Interviewer: The target is an archaeal putative ribosomal RNA large subunit methyltransferase H, possibly just one domain of it: MLPVKIEIISLGKLSREYAPLIREYEKRISSLAHARFSEGAKIPENSLLLDLRGREMDSDEFYELIRKKSARGEKLVFVIGPPEGFENVEGYERISLSKMTFQHDLARLVLLEQIYRALLRMKGTRYEK

The starting binder is: GDDDDEEEEKDFKMGFKFLKKKGLVKNKKEFRKLAKKVQKMLKVPDLSLILLAALAAALFASQ

Designer: All structures here are computed, and the effect of each sequence change is inferred from a model's assessment of the interface rather than measured.

Interviewer: The first design is E7Y/K22R/D46W. In the binder's first helix, E7 forms a salt bridge with target R28 and a hydrogen bond to Y116, while K22 pairs with target E17. Loop residue D46 hydrogen-bonds through backbone to target R117. Do these replacements weaken predicted binding?

Designer: Yes, they do. Y7 still lies against target R28 and Y116 but loses the polar bonds. R22 keeps its salt bridge, and W46 keeps the backbone bond while adding contact with target Q114. The extra aromatic surface may not repay the lost polar interactions, though the replacements cannot be judged separately.

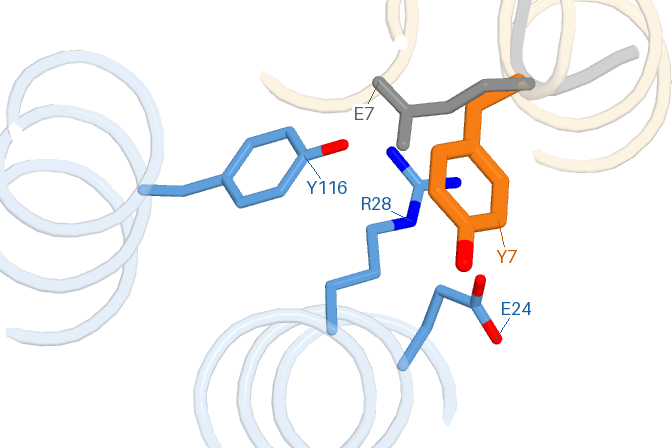
E7Y beside target E24, R28 and Y116, with the old side chain gray, the new one orange and target residues blue. Throughout, dashed lines are the polar contacts of just the one model drawn; the text goes by what most predictions agree on, which may be fewer bonds.

Interviewer: Binder F18, in the first helix, touches target E17, Y18 and L21. In the third helix, L51 meets target L109, V110 and E113, and A58 meets target F102. True or false: F18W/L51Y/A58L would boost predicted affinity.

Designer: False; predicted affinity falls sharply. The model cannot place this binder with confidence, so there are no new contacts to interpret. Enlarging all these side chains together may overcrowd the interface.

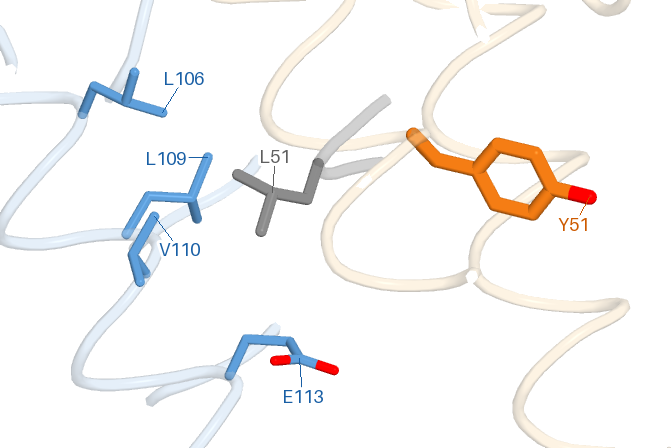
L51Y with target L106, L109, V110 and E113.

Interviewer: Could E7F/K10Y/L47V give a tighter modelled hold? Binder E7 bonds to target R28 and Y116, and first-helix K10 pairs with target E24 while sitting near the like-charged K27. Binder L47, in a loop, only grazes target E113 and R117.

Designer: No, the modelled hold is much looser. F7 finds no lasting partner, Y10 touches target E24 without a salt bridge, and V47 remains peripheral. Binder L55 also loses target L106. Giving up the charge pairs together plausibly loosens the first helix.

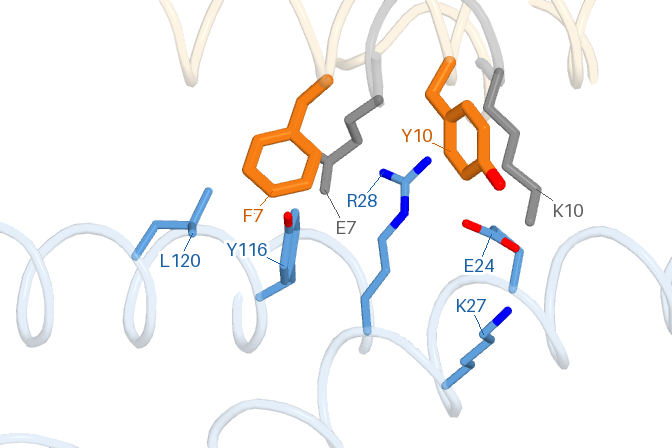
K10Y and E7F with target E24, K27, R28 and Y116.

Interviewer: Binder D11, also in the first helix, pairs with target R28, K22 with target E17, and D46 has its backbone bond to target R117. Does D11E/K22Y/D46Y help or hurt in the prediction?

Designer: It hurts predicted binding badly. E11 keeps its salt bridge, but binder E7 loses its own to target R28, perhaps displaced by the longer neighbour. Y22 only brushes target E17 and Y18, and Y46 rests against target R117 without the backbone bond. These polar losses may add up.

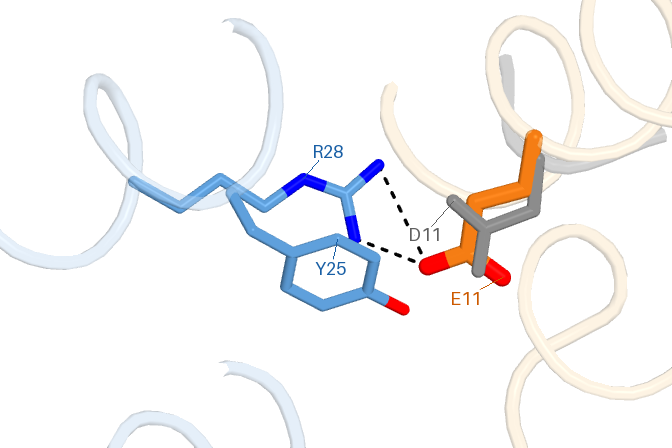
D11E with target Y25 and R28.

Interviewer: Binder D3, near the start of the first helix, has no consistent target partner. Is the D3E variant predicted to bind more tightly than the parent sequence, meaning the best design so far?

Designer: No, predicted binding is essentially unchanged. E3 finds no regular partner either, and the charge is the same. The starting sequence remains the parent.

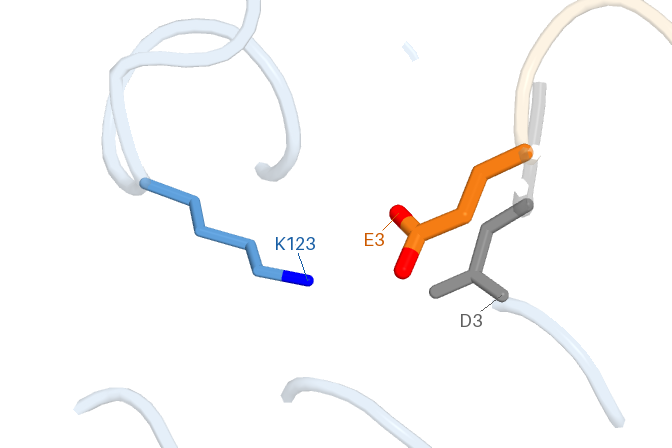
D3E with target K123.

Interviewer: Assess whether E7K/D11E/F18Y damages predicted binding. Binder E7 and D11 both pair with target R28, and binder F18 lies against target E17, Y18 and L21.

Designer: It does; predicted binding suffers severely, and no reliable docking emerges. Lysine brings a positive charge toward target R28, which could repel it, but the longer acid or the added hydroxyl may also contribute.

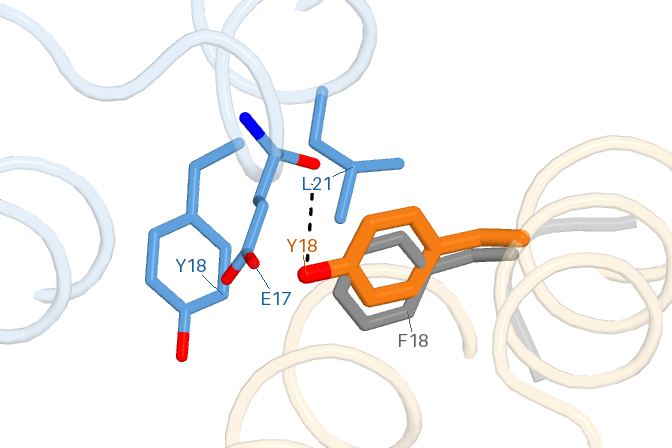
F18Y with target E17, Y18 and L21.

Interviewer: Does D46G alone weaken predicted binding? The binder's aspartate has that backbone hydrogen bond to target R117.

Designer: No, binding looks unaffected in the model. G46 only skims target R117, so neither the side chain nor that bond seems essential. With no gain, the parent sequence keeps D46.

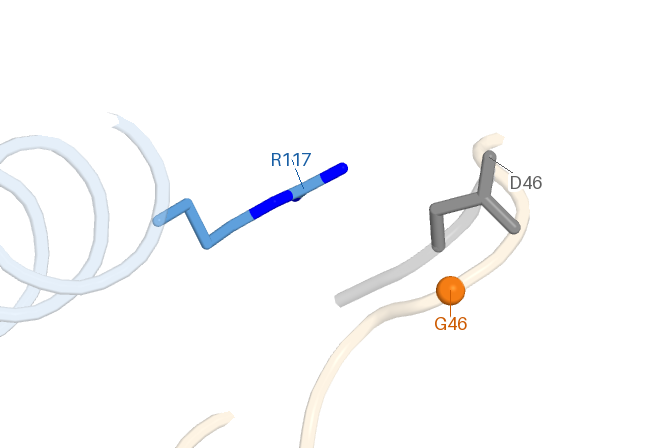
D46G with target R117.

Interviewer: Binder M14, in the first helix, contacts target L21 and E24. Binder K22 pairs with target E17, and L47 lightly touches target E113 and R117. True or false: M14G/K22A/L47H would raise predicted affinity.

Designer: False; predicted affinity drops steeply, and the binder's placement becomes uncertain. Glycine removes nonpolar surface and tends to destabilize helices, while alanine cannot form a salt bridge. Either could matter, and the histidine's part is unknown.

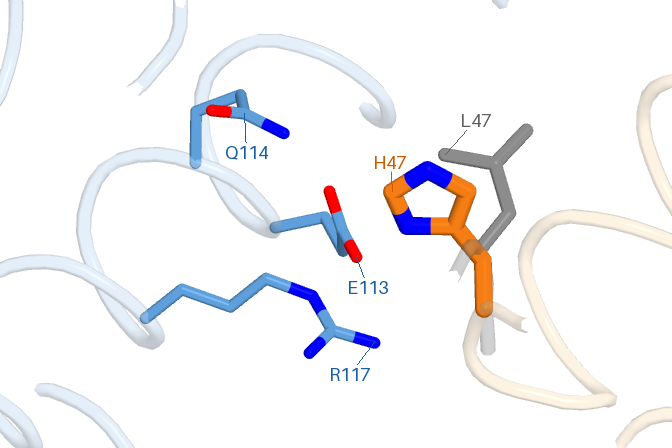
L47H with target E113, Q114 and R117.

Interviewer: Could E7I/L55Y/A57L tighten the modelled hold? Binder E7 bonds to target R28 and Y116. In the third helix, L55 touches target L106, and A57 has no regular partner.

Designer: Yes, the modelled hold is tighter, and this becomes the parent sequence. Y55 lies against target M100, F102 and L106 and hydrogen-bonds to the M100 backbone. L57 reaches target E17 and Y18, while I7 trades the glutamate's partners for target Y127. Binder K22 and A54 gain hydrogen bonds involving backbone, to target E17 and Y18 respectively. Less favorably, binder K10 loses its close fit against target E24, and D4 approaches the like-charged target E128.

Tyrosine suits a nonpolar patch with an available backbone group, so broader third-helix contact is a plausible explanation, although no replacement is isolated. Evidently a design can improve without the E7 salt bridge.

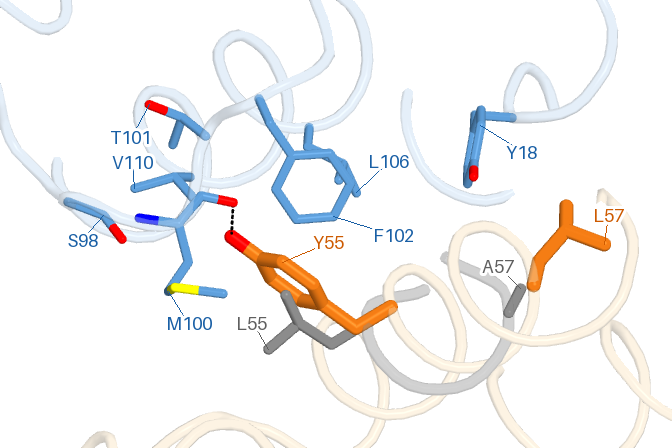
L55Y and A57L with target Y18, M100, F102 and L106.

Interviewer: In this parent sequence, first-helix D4 touches target E128, acid against acid. Does D4E help or hurt predicted binding?

Designer: Neither. E4 no longer stays in contact with the target, yet the prediction is about level, suggesting that the repulsion costs little. D4 stays.

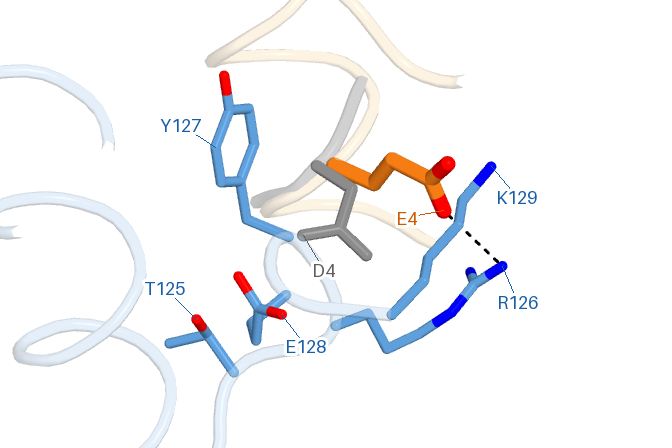
D4E with target residues T125 through K129, including E128.

Interviewer: Binder D46 now has a salt bridge to target R117 as well as its backbone bond. Is D46G predicted to bind more tightly than this parent sequence?

Designer: No, predicted binding is much the same. G46 keeps the backbone bond, which needs no side chain, and the salt bridge appears dispensable. Binder D4 also stops crowding target E128. The replacement is not kept.

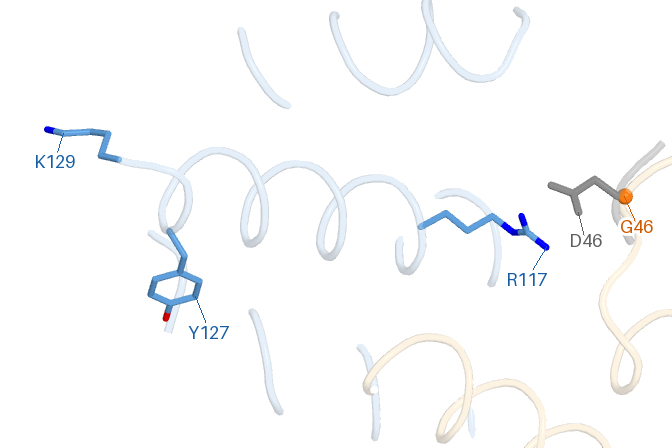
D46G with target R117, Y127 and K129.

Interviewer: Assess whether M14V damages predicted binding. In the parent sequence, the binder's methionine rests against target E24.

Designer: It doesn't; predicted binding improves, and V14 joins I7, Y55 and L57 in the parent sequence. Valine touches the same target E24, so the contacts do not explain the gain. The repulsion between binder D4 and target E128 disappears, but it also does so in D4E and D46G without benefit. Perhaps a compact nonpolar side chain simply fits better than flexible methionine.

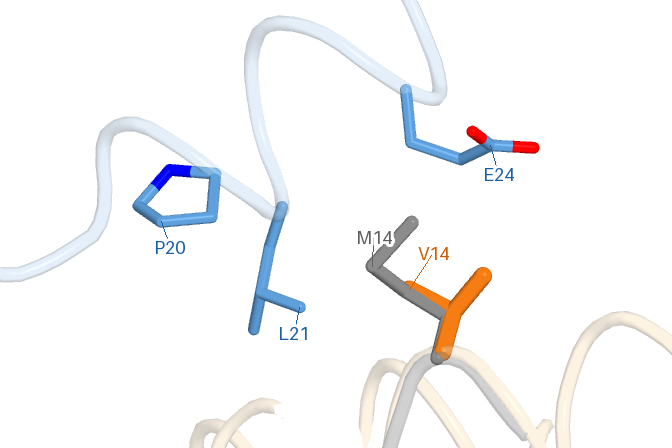
M14V with target P20, L21 and E24.

Interviewer: Binder S48, in the loop before the third helix, hydrogen-bonds to target Y25 and E113. Within that helix, I50 contacts target L21 and Y25, and L57 contacts target E17 and Y18. Does S48T/I50V/L57V weaken predicted binding?

Designer: Yes, by a large margin. T48 keeps the bond to target Y25 but loses the one to E113, now merely touching it along with target Y127 and K129. Both valines retain their partners, and binder K10 gains contact with target R28. Threonine's extra methyl may disturb the hydrogen-bond geometry, and the shorter valines may fill their spaces less well.

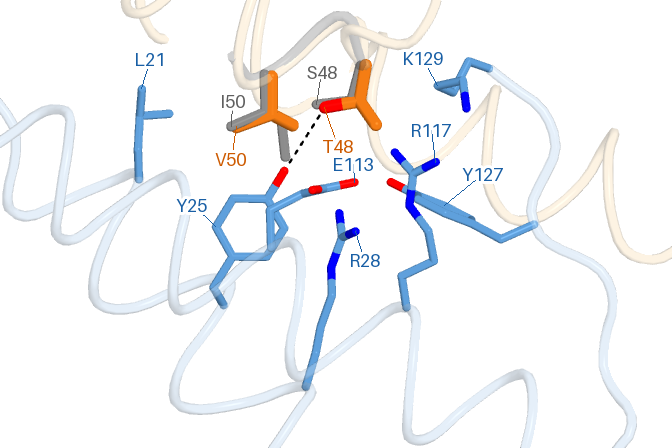
S48T and I50V with target L21, Y25, E113, Y127 and K129.

Interviewer: With V14 in place, binder D4 has no persistent target contact. True or false: D4E would now boost predicted affinity.

Designer: False; predicted affinity stays level. E4 is also out of contact, so its extra length has nothing to act on.

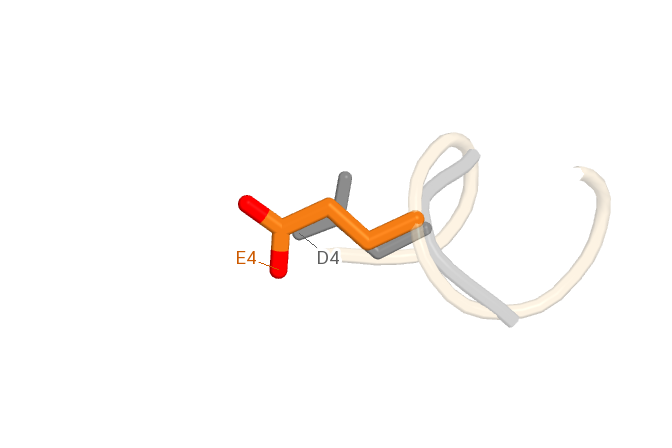
D4E, with no target residue near enough to draw.

Interviewer: Binder N27 lies in a loop and does not engage the target. Could N27S give a tighter modelled hold?

Designer: No, the modelled hold stays similar. Serine makes no lasting contact either, as expected for a small polar swap away from the interface.

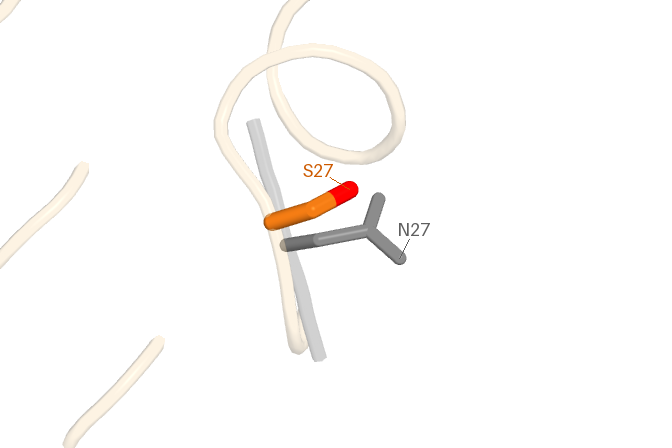
N27S, with no target residue close enough to show.

Interviewer: Binder D3 still lacks a regular partner. In the current parent sequence, does D3E help or hurt the prediction?

Designer: Neither. This time E3 forms a salt bridge with target K123, but predicted binding hardly moves. A charge pair at an exposed helix end probably competes with water and adds little. D3 stays.

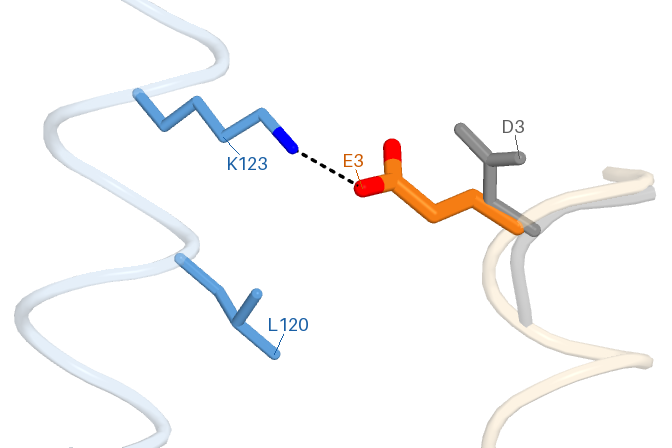
D3E with target L120 and K123.

Interviewer: First-helix E9 makes no sustained contact with the target. Is the E9R variant predicted to bind more tightly than the parent sequence?

Designer: No, predicted binding is essentially the same. R9 is equally unengaged, which probably explains why even a charge reversal is tolerated. It is not carried forward.

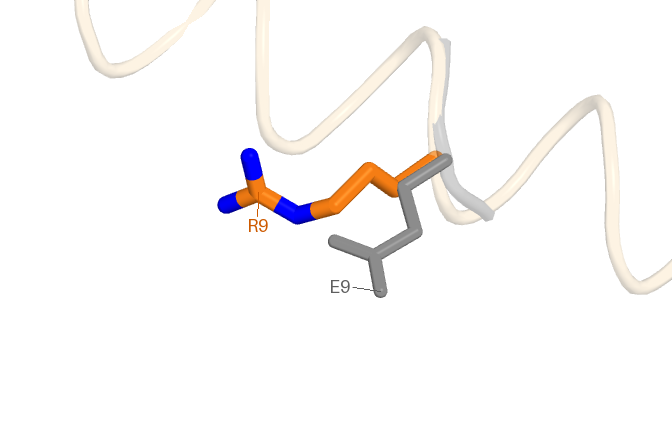
E9R, with no target residue within drawing range.

Interviewer: Assess whether L51E/Y55L/L57A damages predicted binding. Binder L51 sits against target L109, V110 and E113. Y55 covers target M100, F102 and L106 and bonds to the M100 backbone, while L57 meets target E17 and Y18.

Designer: It does; predicted binding suffers greatly. E51 loses target L109 and puts a negative charge beside target E113. L55 touches target F102 and L106 but loses M100 and the hydrogen bond, and A57 falls out of contact. Binder V44 picks up target M100, but F18 loses target P20, and the backbone bonds linking K22 to target E17 and D46 to target R117 vanish. Both the acid in a largely nonpolar site and the return to the starting residues at 55 and 57 are plausible causes.

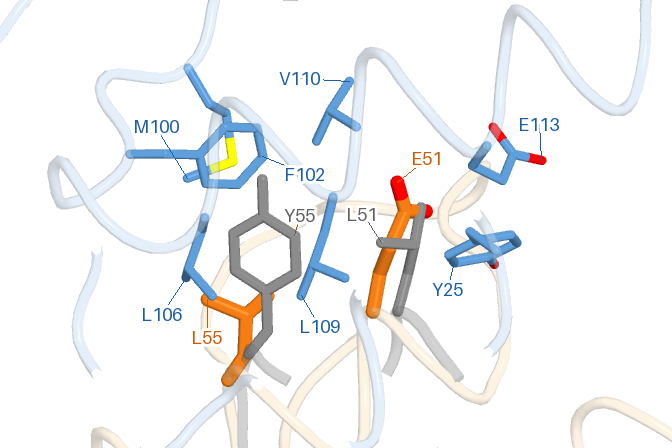
Y55L and L51E with target M100, F102, L106, L109, V110 and E113.

Interviewer: Which design comes out best overall?

Designer: The one carrying E7I/M14V/L55Y/A57L. It is predicted to bind far better than the start, with a confidently modelled interface: GDDDDEIEEKDFKVGFKFLKKKGLVKNKKEFRKLAKKVQKMLKVPDLSLILLAAYALALFASQ

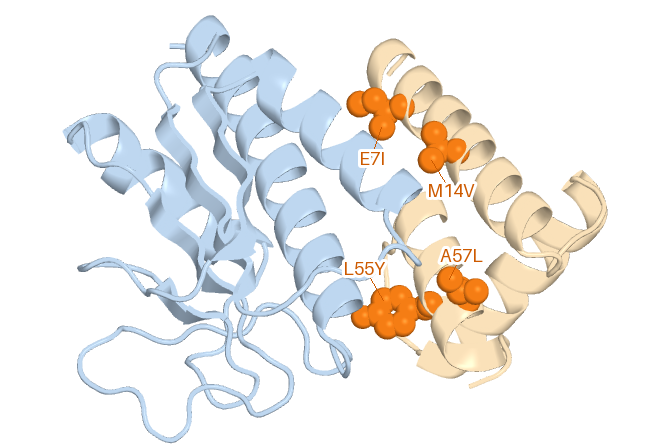
The final complex, with the target pale blue, the binder pale orange and side chains that differ from the start as orange spheres.

Interviewer: What does this target want from a binder?

Designer: The predictions favor a largely nonpolar third helix. Binder I50 covers target L21 and Y25, L51 meets target L109 and V110, and L57 reaches target E17 and Y18. Binder A54 and A58 stay small and hydrogen-bond through backbone to target Y18. At 55, tyrosine offers both a ring for target M100, F102 and L106 and a hydroxyl suited to the M100 backbone. Just before this helix, binder S48 supplies a small polar group for target Y25 and E113.

In the first helix, the predictions favor valine over methionine at 14, the clearest single-replacement gain. They also favor retaining F18 against target Y18, P20 and L21, with polar partners alongside: K10 for target E24, D11 for target R28 and K22 for the target's E17 backbone. Position 7 need not be acidic, and position 46 tolerates glycine. The replacements at 3, 4, 9 and 27 change little.

The predictions argue against enlarging 18, 51 and 58 together, stripping several first-helix charge pairs at once, putting glycine at 14, placing an acid at 51 beside target E113, or trimming the side chains at 50, 55 and 57. Those cautions all come from combined replacements, so each position's share remains uncertain.